Engineer: The target is a Myxococcota protein containing an archaeal/bacterial peptidase C-terminal domain, possibly shown only in part: MLAAIVLVLAGCGTSTAAPDAGIAAPPRAAEFRSPRVDTMLESASRVIRTRGFTADGDATRGFLLEQATEVRSTSMRTGSCYVALGVGSSAMRELDLRVFDGDGAEVARDAEQGPIAALRFCPAQNGTYFVAVRASAGSGLYATRTFRGPTGIAFRVDDVLRAVAPAVAPTERDPG

The starting minibinder is: EEIHLVAVVAPDERGVDRVRPLRLSESSLDARQKAADGDFRTFLVPLSDRHAAVVEFSLATGRFSSRIVPAPN

Folding the sequences together gives this model.
């Protein structure tokens, strides 16, 4: 017996996405696309680009369980400033961003509440930095992107938040 | 080659969050990893006498994420 067998669903389902083999064969890109997340990402990105920042690599999309953090490394240079942007689906009520230096020490974090986070960071040293995205409340789909620009470009996180605010409209609670 | 290097955010001895590398190898995977969530594979990795990392491999993204929990006794 056996019903449990199939709980295999829990065990990677029938695809047997070869759990430990990194055969996370699940499609990686297309299945993490959410029209709402994509719209927020593009609206925020447009504001950032209009200020003179340029995308520094491709956007990263994924799913985070509540309280989970994903860390990505990136190279940064003095003489430039960087903007890190993160947007979460409506199910992710709080998304937070932090930046750590090559020694692992935190050097920046966003101060915003909600599923949208943006920060500006101007490194004092060349090197590897780590951008951490956390689903601090709620689980869900998300996207992140980093931008680069010269120092001296004015950047206001509120402009980014305002650009996506209509897309974050709260959902009326269920009557039940 | 059999080792995955995963960066995690975890508190140091003074409780301050830092990024640090973790090495995951198939031979060092804790037997407790067998509790699988449908979309994730979960590994329990001791960090210190106070904390452990629950490292999750997303079958949907092919990437790792982590949470910090109290160390098991």

Where does it sit?

Analyst: On target strands bearing Phe63, Val71, Arg98, Phe100 and Phe130, neighbouring loops, and a helix bearing Phe32. All structures and binding effects here are computed, not measured.

Engineer: True or false: changing the binder's Arg18 to Pro, Asp37 to His and Phe40 to Tyr strengthens binding.

Analyst: False; predicted binding is far weaker, with no reliable pose. Of the three, only Arg18 has steady contacts beforehand, hydrogen-bonding to the target's Asp103 backbone and touching Gly104 and Ala105. Proline may disrupt both these and its own strand.

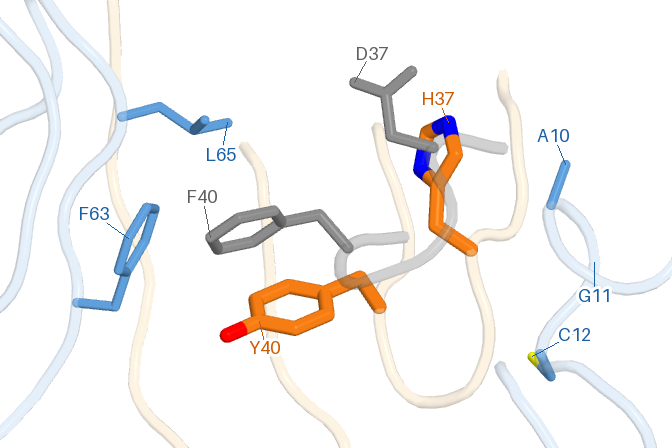
Asp37 to His and Phe40 to Tyr on the earlier pose near target Phe63 and Leu65, with old side chains gray, new ones orange and target residues blue. These views use one predicted model apiece and draw its polar contacts as dashes; the discussion ignores those that don't recur across predictions.

Engineer: Does Val19 to Met, Arg63 to Lys and Phe64 to Leu bind more tightly than the running best?

Analyst: No, less tightly in the model. Met19 keeps valine's contacts, Lys63 keeps the salt bridge to target Glu70, and position 64 stays marginal. The binder shifts and its Ala7 leaves target Val71, but no single cause stands out.

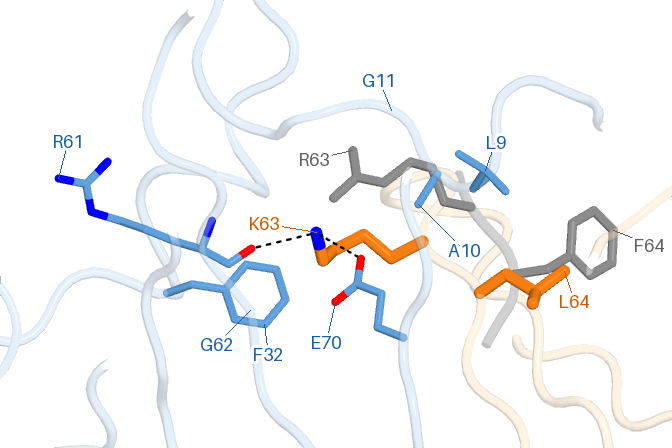
Arg63 to Lys and Phe64 to Leu near target Arg61 and Glu70, with the old binder overlaid on the new pose.

Engineer: If I introduce Asp17 to Arg, Gly38 to Arg and Ser65 to Leu, does binding go down?

Analyst: Yes, the predicted drop is large. Asp17, on the second strand, forms a salt bridge with target Arg98. Arginine instead puts positive charge beside target Arg98 and Arg134, so repulsion is plausible. Leu65 adds contact with target Leu64, and Arg38 finds no partner.

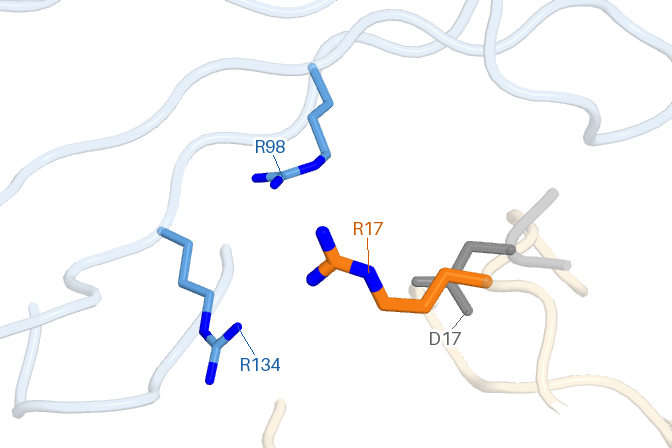
Asp17 to Arg beside target Arg98 and Arg134.

Engineer: True or false: Arg41 to Tyr with Leu59 to Ile strengthens binding.

Analyst: False; computed binding is essentially unchanged. The pose moves, but neither strand position 41 nor loop position 59 holds a target contact before or after.

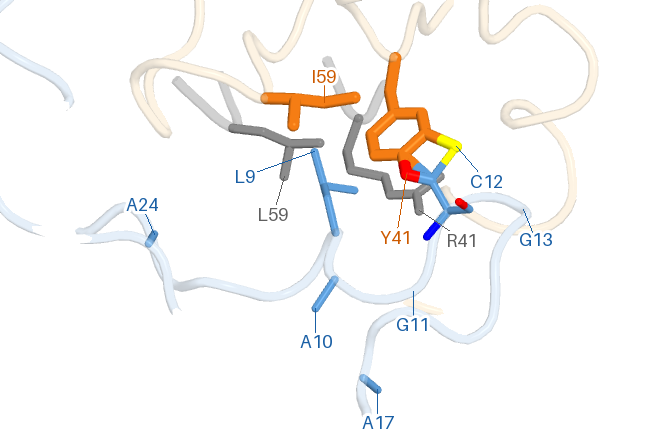
Arg41 to Tyr and Leu59 to Ile, with target Leu9 and Cys12.

Engineer: Does Glu56 to Tyr with Phe57 to Arg bind more tightly?

Analyst: Yes, the prediction is tighter, and this becomes the running best. On the fourth strand, Glu56 only grazes target Leu65, whereas tyrosine rests against Leu65 and Ala68. A ring probably suits that nonpolar patch better than a carboxylate. Position 57 stays out of contact, though its share isn't isolated.

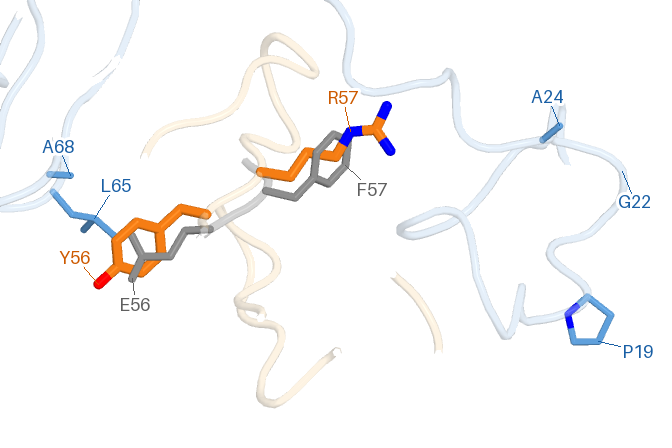
Glu56 to Tyr and Phe57 to Arg, with target Leu65 and Ala68.

Engineer: With Val9 to Leu, Ala60 to Tyr and Thr61 to Glu, does binding go down?

Analyst: Yes, it is predicted to drop. Leu9 keeps target Phe100 and adds Thr69. In the loop, Tyr60 extends from target Phe32 to Arg28 and Ala29, and Glu61 touches Phe32. These added contacts don't explain the loss.

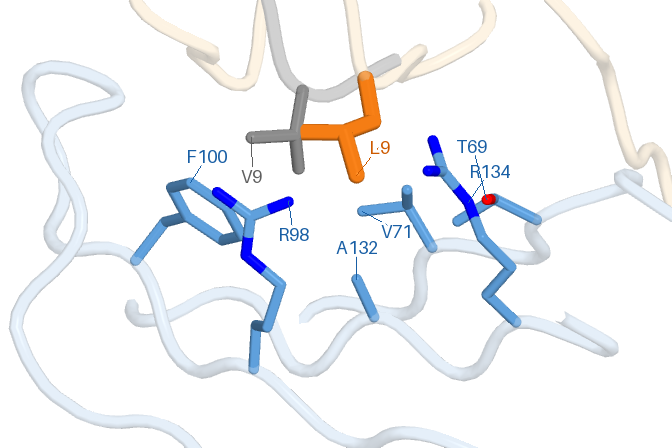
Val9 to Leu near target Thr69 and Phe100.

Engineer: True or false: Val19 to Gln, Tyr56 to Ile and Arg63 to Trp strengthen binding.

Analyst: False; modelled binding is much weaker. Gln19 loses valine's contacts with target Val71, Phe100 and Phe130, and the backbone bond to Gly104. A polar amide probably fits that hydrophobic cluster poorly. As the binder shifts, Trp63 also disengages, and Ile56 trades target Leu65 and Ala68 for Phe32 and Phe63.

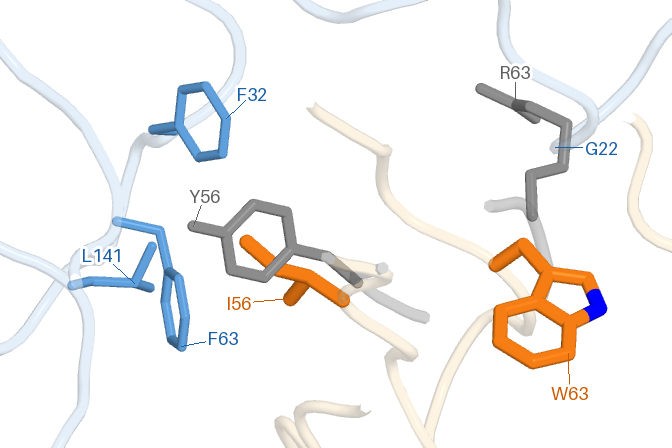
Arg63 to Trp and Tyr56 to Ile with target Phe32 and Phe63, the old binder overlaid on the new pose.

Engineer: Does Arg63 to Leu with Arg67 to Gln bind more tightly?

Analyst: No, about as tightly in the model, so neither is kept. On the fifth strand, Leu63 touches target Thr60, giving up the Glu70 salt bridge and Arg61 hydrogen bond but removing a like charge near Arg72. Gln67 gains a hydrogen bond to the target's Glu66 backbone. Gains and losses may cancel.

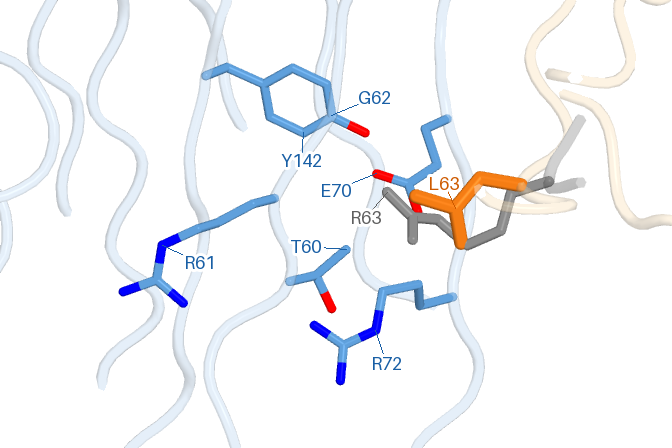
Arg63 to Leu near target Thr60, Glu70 and Arg72.

Engineer: If I introduce Tyr56 to Phe and Phe64 to Ile, does binding go down?

Analyst: Yes, computed binding falls. Phe56 still lies against target Leu65 and Ala68, and position 64 still only brushes the target, so contacts give no explanation. The missing hydroxyl could matter, or Phe64 may support the binder's fold.

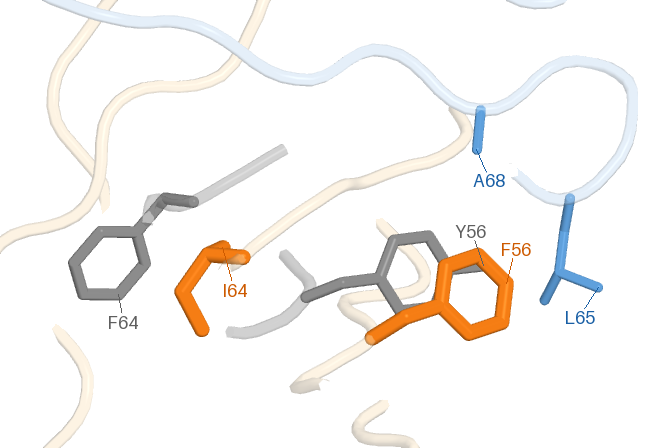
Tyr56 to Phe and Phe64 to Ile, with target Leu65 and Ala68.

Engineer: True or false: Arg18 to Asp, Tyr56 to Leu and Ala60 to Phe strengthen binding.

Analyst: False; the prediction is far weaker, without a dependable pose. Asp18 would put negative charge where arginine bonds to the target's Asp103 backbone. Leu56 removes the ring by target Leu65, and Phe60 adds bulk by target Phe32. Any could contribute.

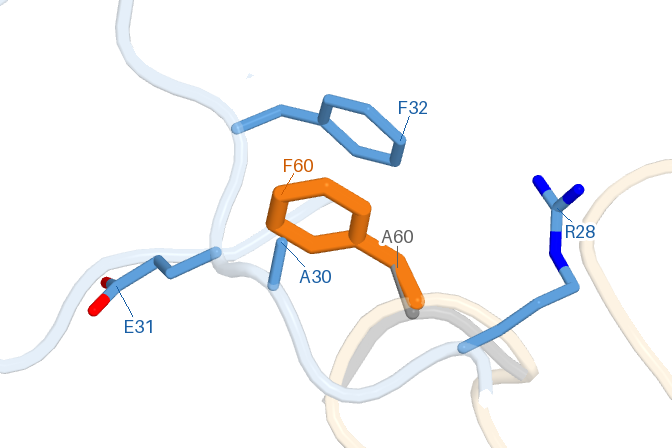
Ala60 to Phe on the earlier pose, near target Arg28 and Phe32.

Engineer: Does Asp17 to Gln with Leu59 to Gln bind more tightly?

Analyst: No, far less tightly by prediction, and the placement is uncertain. Leu59 has no steady contact to lose, whereas neutral glutamine cannot replace Asp17's salt bridge with target Arg98. That makes position 17 the likelier cause.

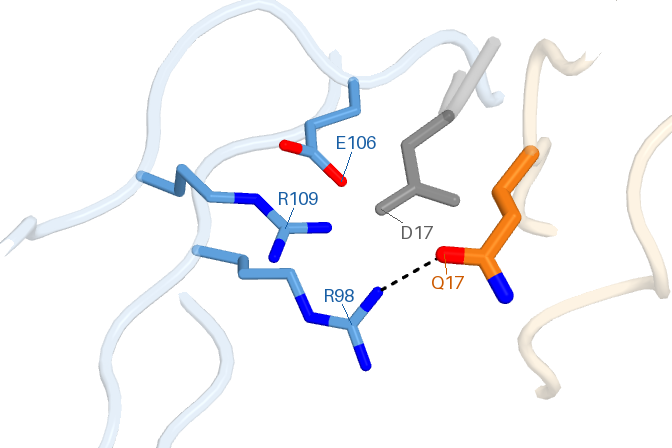
Asp17 to Gln near target Arg98.

Engineer: With Ala60 to Trp and Phe64 to Ser, does binding go down?

Analyst: Yes, it drops in the model. The binder shifts, and Trp60 meets target Arg28 instead of alanine's partner, Phe32. The ring may be too large there, though losing Phe64, still peripheral as serine, could also matter.

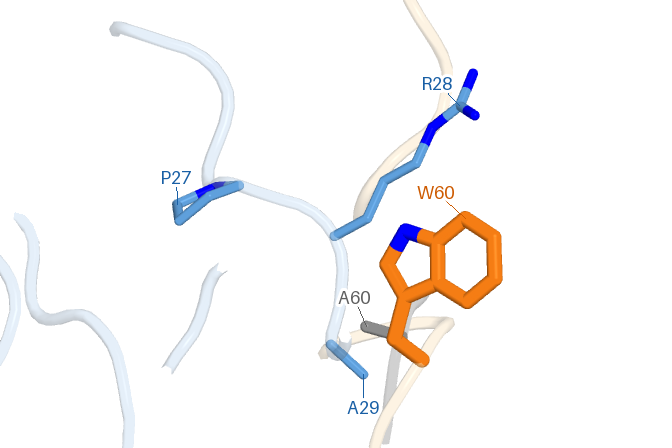
Ala60 to Trp near target Arg28, with the old binder overlaid on the new pose.

Engineer: True or false: Val19 to Leu, His51 to Phe and Leu59 to Arg strengthen binding.

Analyst: False; predicted binding barely changes. Despite a shifted pose, Leu19 keeps target Val71, Phe100, Phe130 and the Gly104 backbone bond, suggesting another branched aliphatic residue fits. Positions 51 and 59 remain out of steady contact.

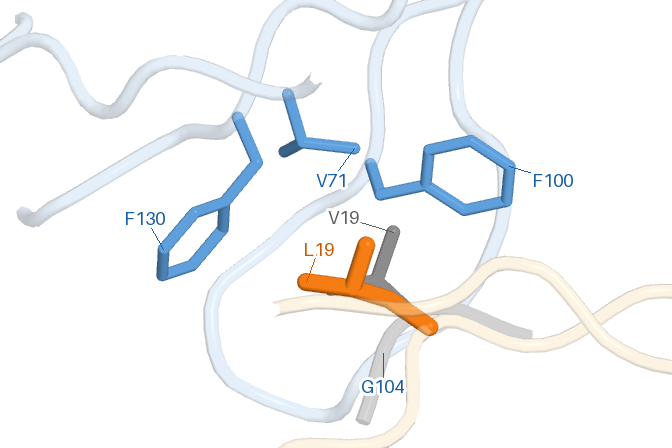
Val19 to Leu among target Val71, Phe100, Gly104 and Phe130.

Engineer: Does Arg18 to Met, Val19 to Tyr and Ser66 to Asp bind more tightly?

Analyst: No, the model has it much less tightly bound. Met18 loses the hydrogen bond to target Asp103. Tyr19, perhaps too bulky, loses target Val71 and Phe100. Backbone bonds from positions 19 and 66 to target Gly104 and Thr69 survive, which points toward side-chain fit.

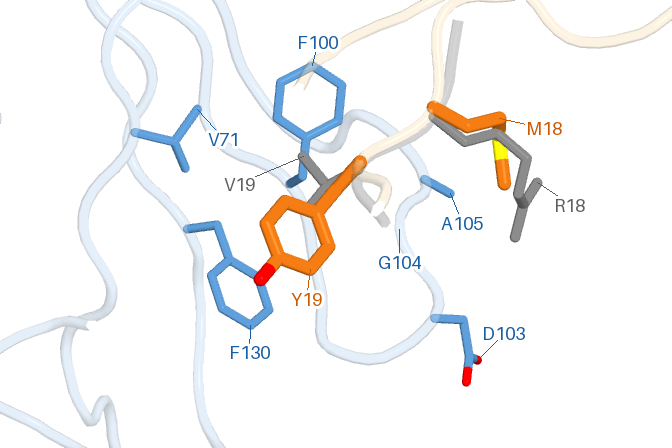
Val19 to Tyr and Arg18 to Met near target Phe100, Asp103 and Phe130.

Engineer: If I introduce Ala7 to Ser, Arg32 to Tyr and Leu59 to Arg, does binding go down?

Analyst: No, it is predicted to rise, giving a new running best. Ser7, on the first strand, keeps alanine's contact with target Val71, and helical position 32 stays out of contact. Arg59 gains a backbone hydrogen bond with target Arg28. That may help, but the same change earlier brings neither bond nor gain, so it cannot take sole credit.

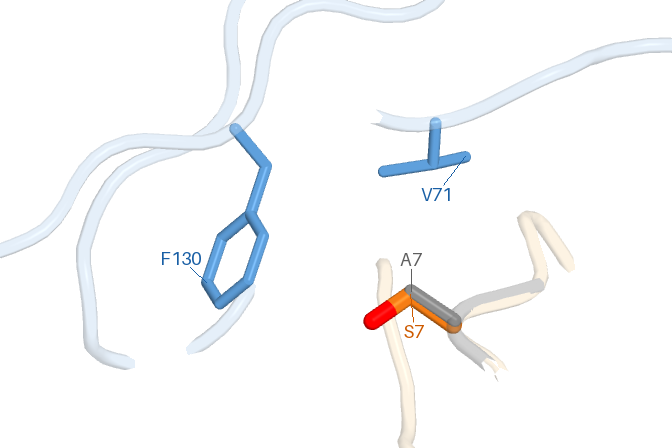
Ala7 to Ser near target Val71 and Phe130.

Engineer: True or false: Asp17 to Ala, Phe40 to Asp and Arg59 to Gly strengthen binding.

Analyst: False; predicted binding is far weaker, and no credible pose emerges. Ala17 cannot pair with target Arg98, Asp40 puts charge where phenylalanine lies against target Phe63 and Leu65, and glycine may loosen the loop that bonds to target Arg28.

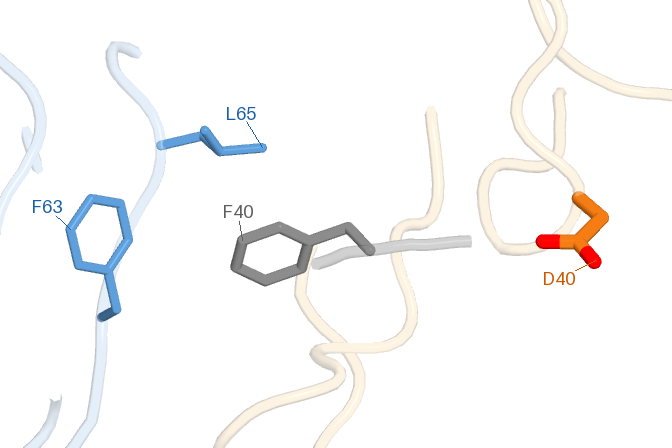
Phe40 to Asp on the earlier pose, beside target Phe63 and Leu65.

Engineer: Which design comes out best overall?

Analyst: The one carrying Ala7 to Ser, Arg32 to Tyr, Glu56 to Tyr, Phe57 to Arg and Leu59 to Arg. It is predicted to bind far better than the start, with a confidently modelled interface: EEIHLVSVVAPDERGVDRVRPLRLSESSLDAYQKAADGDFRTFLVPLSDRHAAVVYRSRATGRFSSRIVPAPN

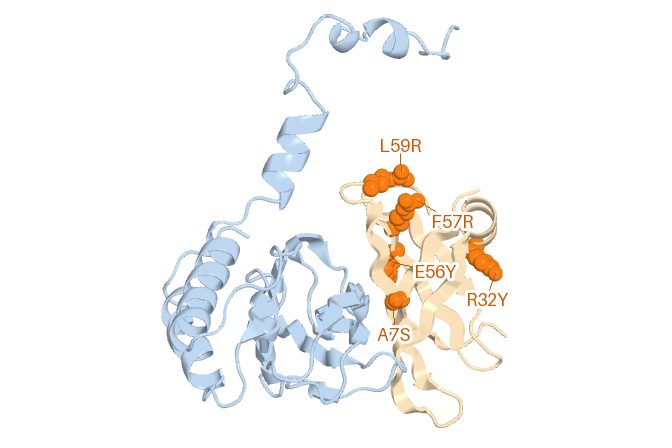
The final complex, target pale blue and binder pale orange, with changed side chains as orange spheres.

Engineer: What does this target want from a binder?

Analyst: The predictions favor a second strand with acidic Asp17 facing target Arg98, Arg18 bonding to the target's Asp103 backbone, and valine or leucine at 19 against target Phe100 and Phe130. They favor aromatic Phe40 and Tyr56 around target Leu65, small Ala60 against target Phe32, and backbone bonds to target Gly104 and Thr69. The binder's Arg63 salt bridge appears replaceable.

They disfavor losing the charge at 17 or 18, glutamine or tyrosine at 19, large rings at 60, and replacing Phe64 despite its slight contact. Because the changes come in groups, each of these preferences remains an inference.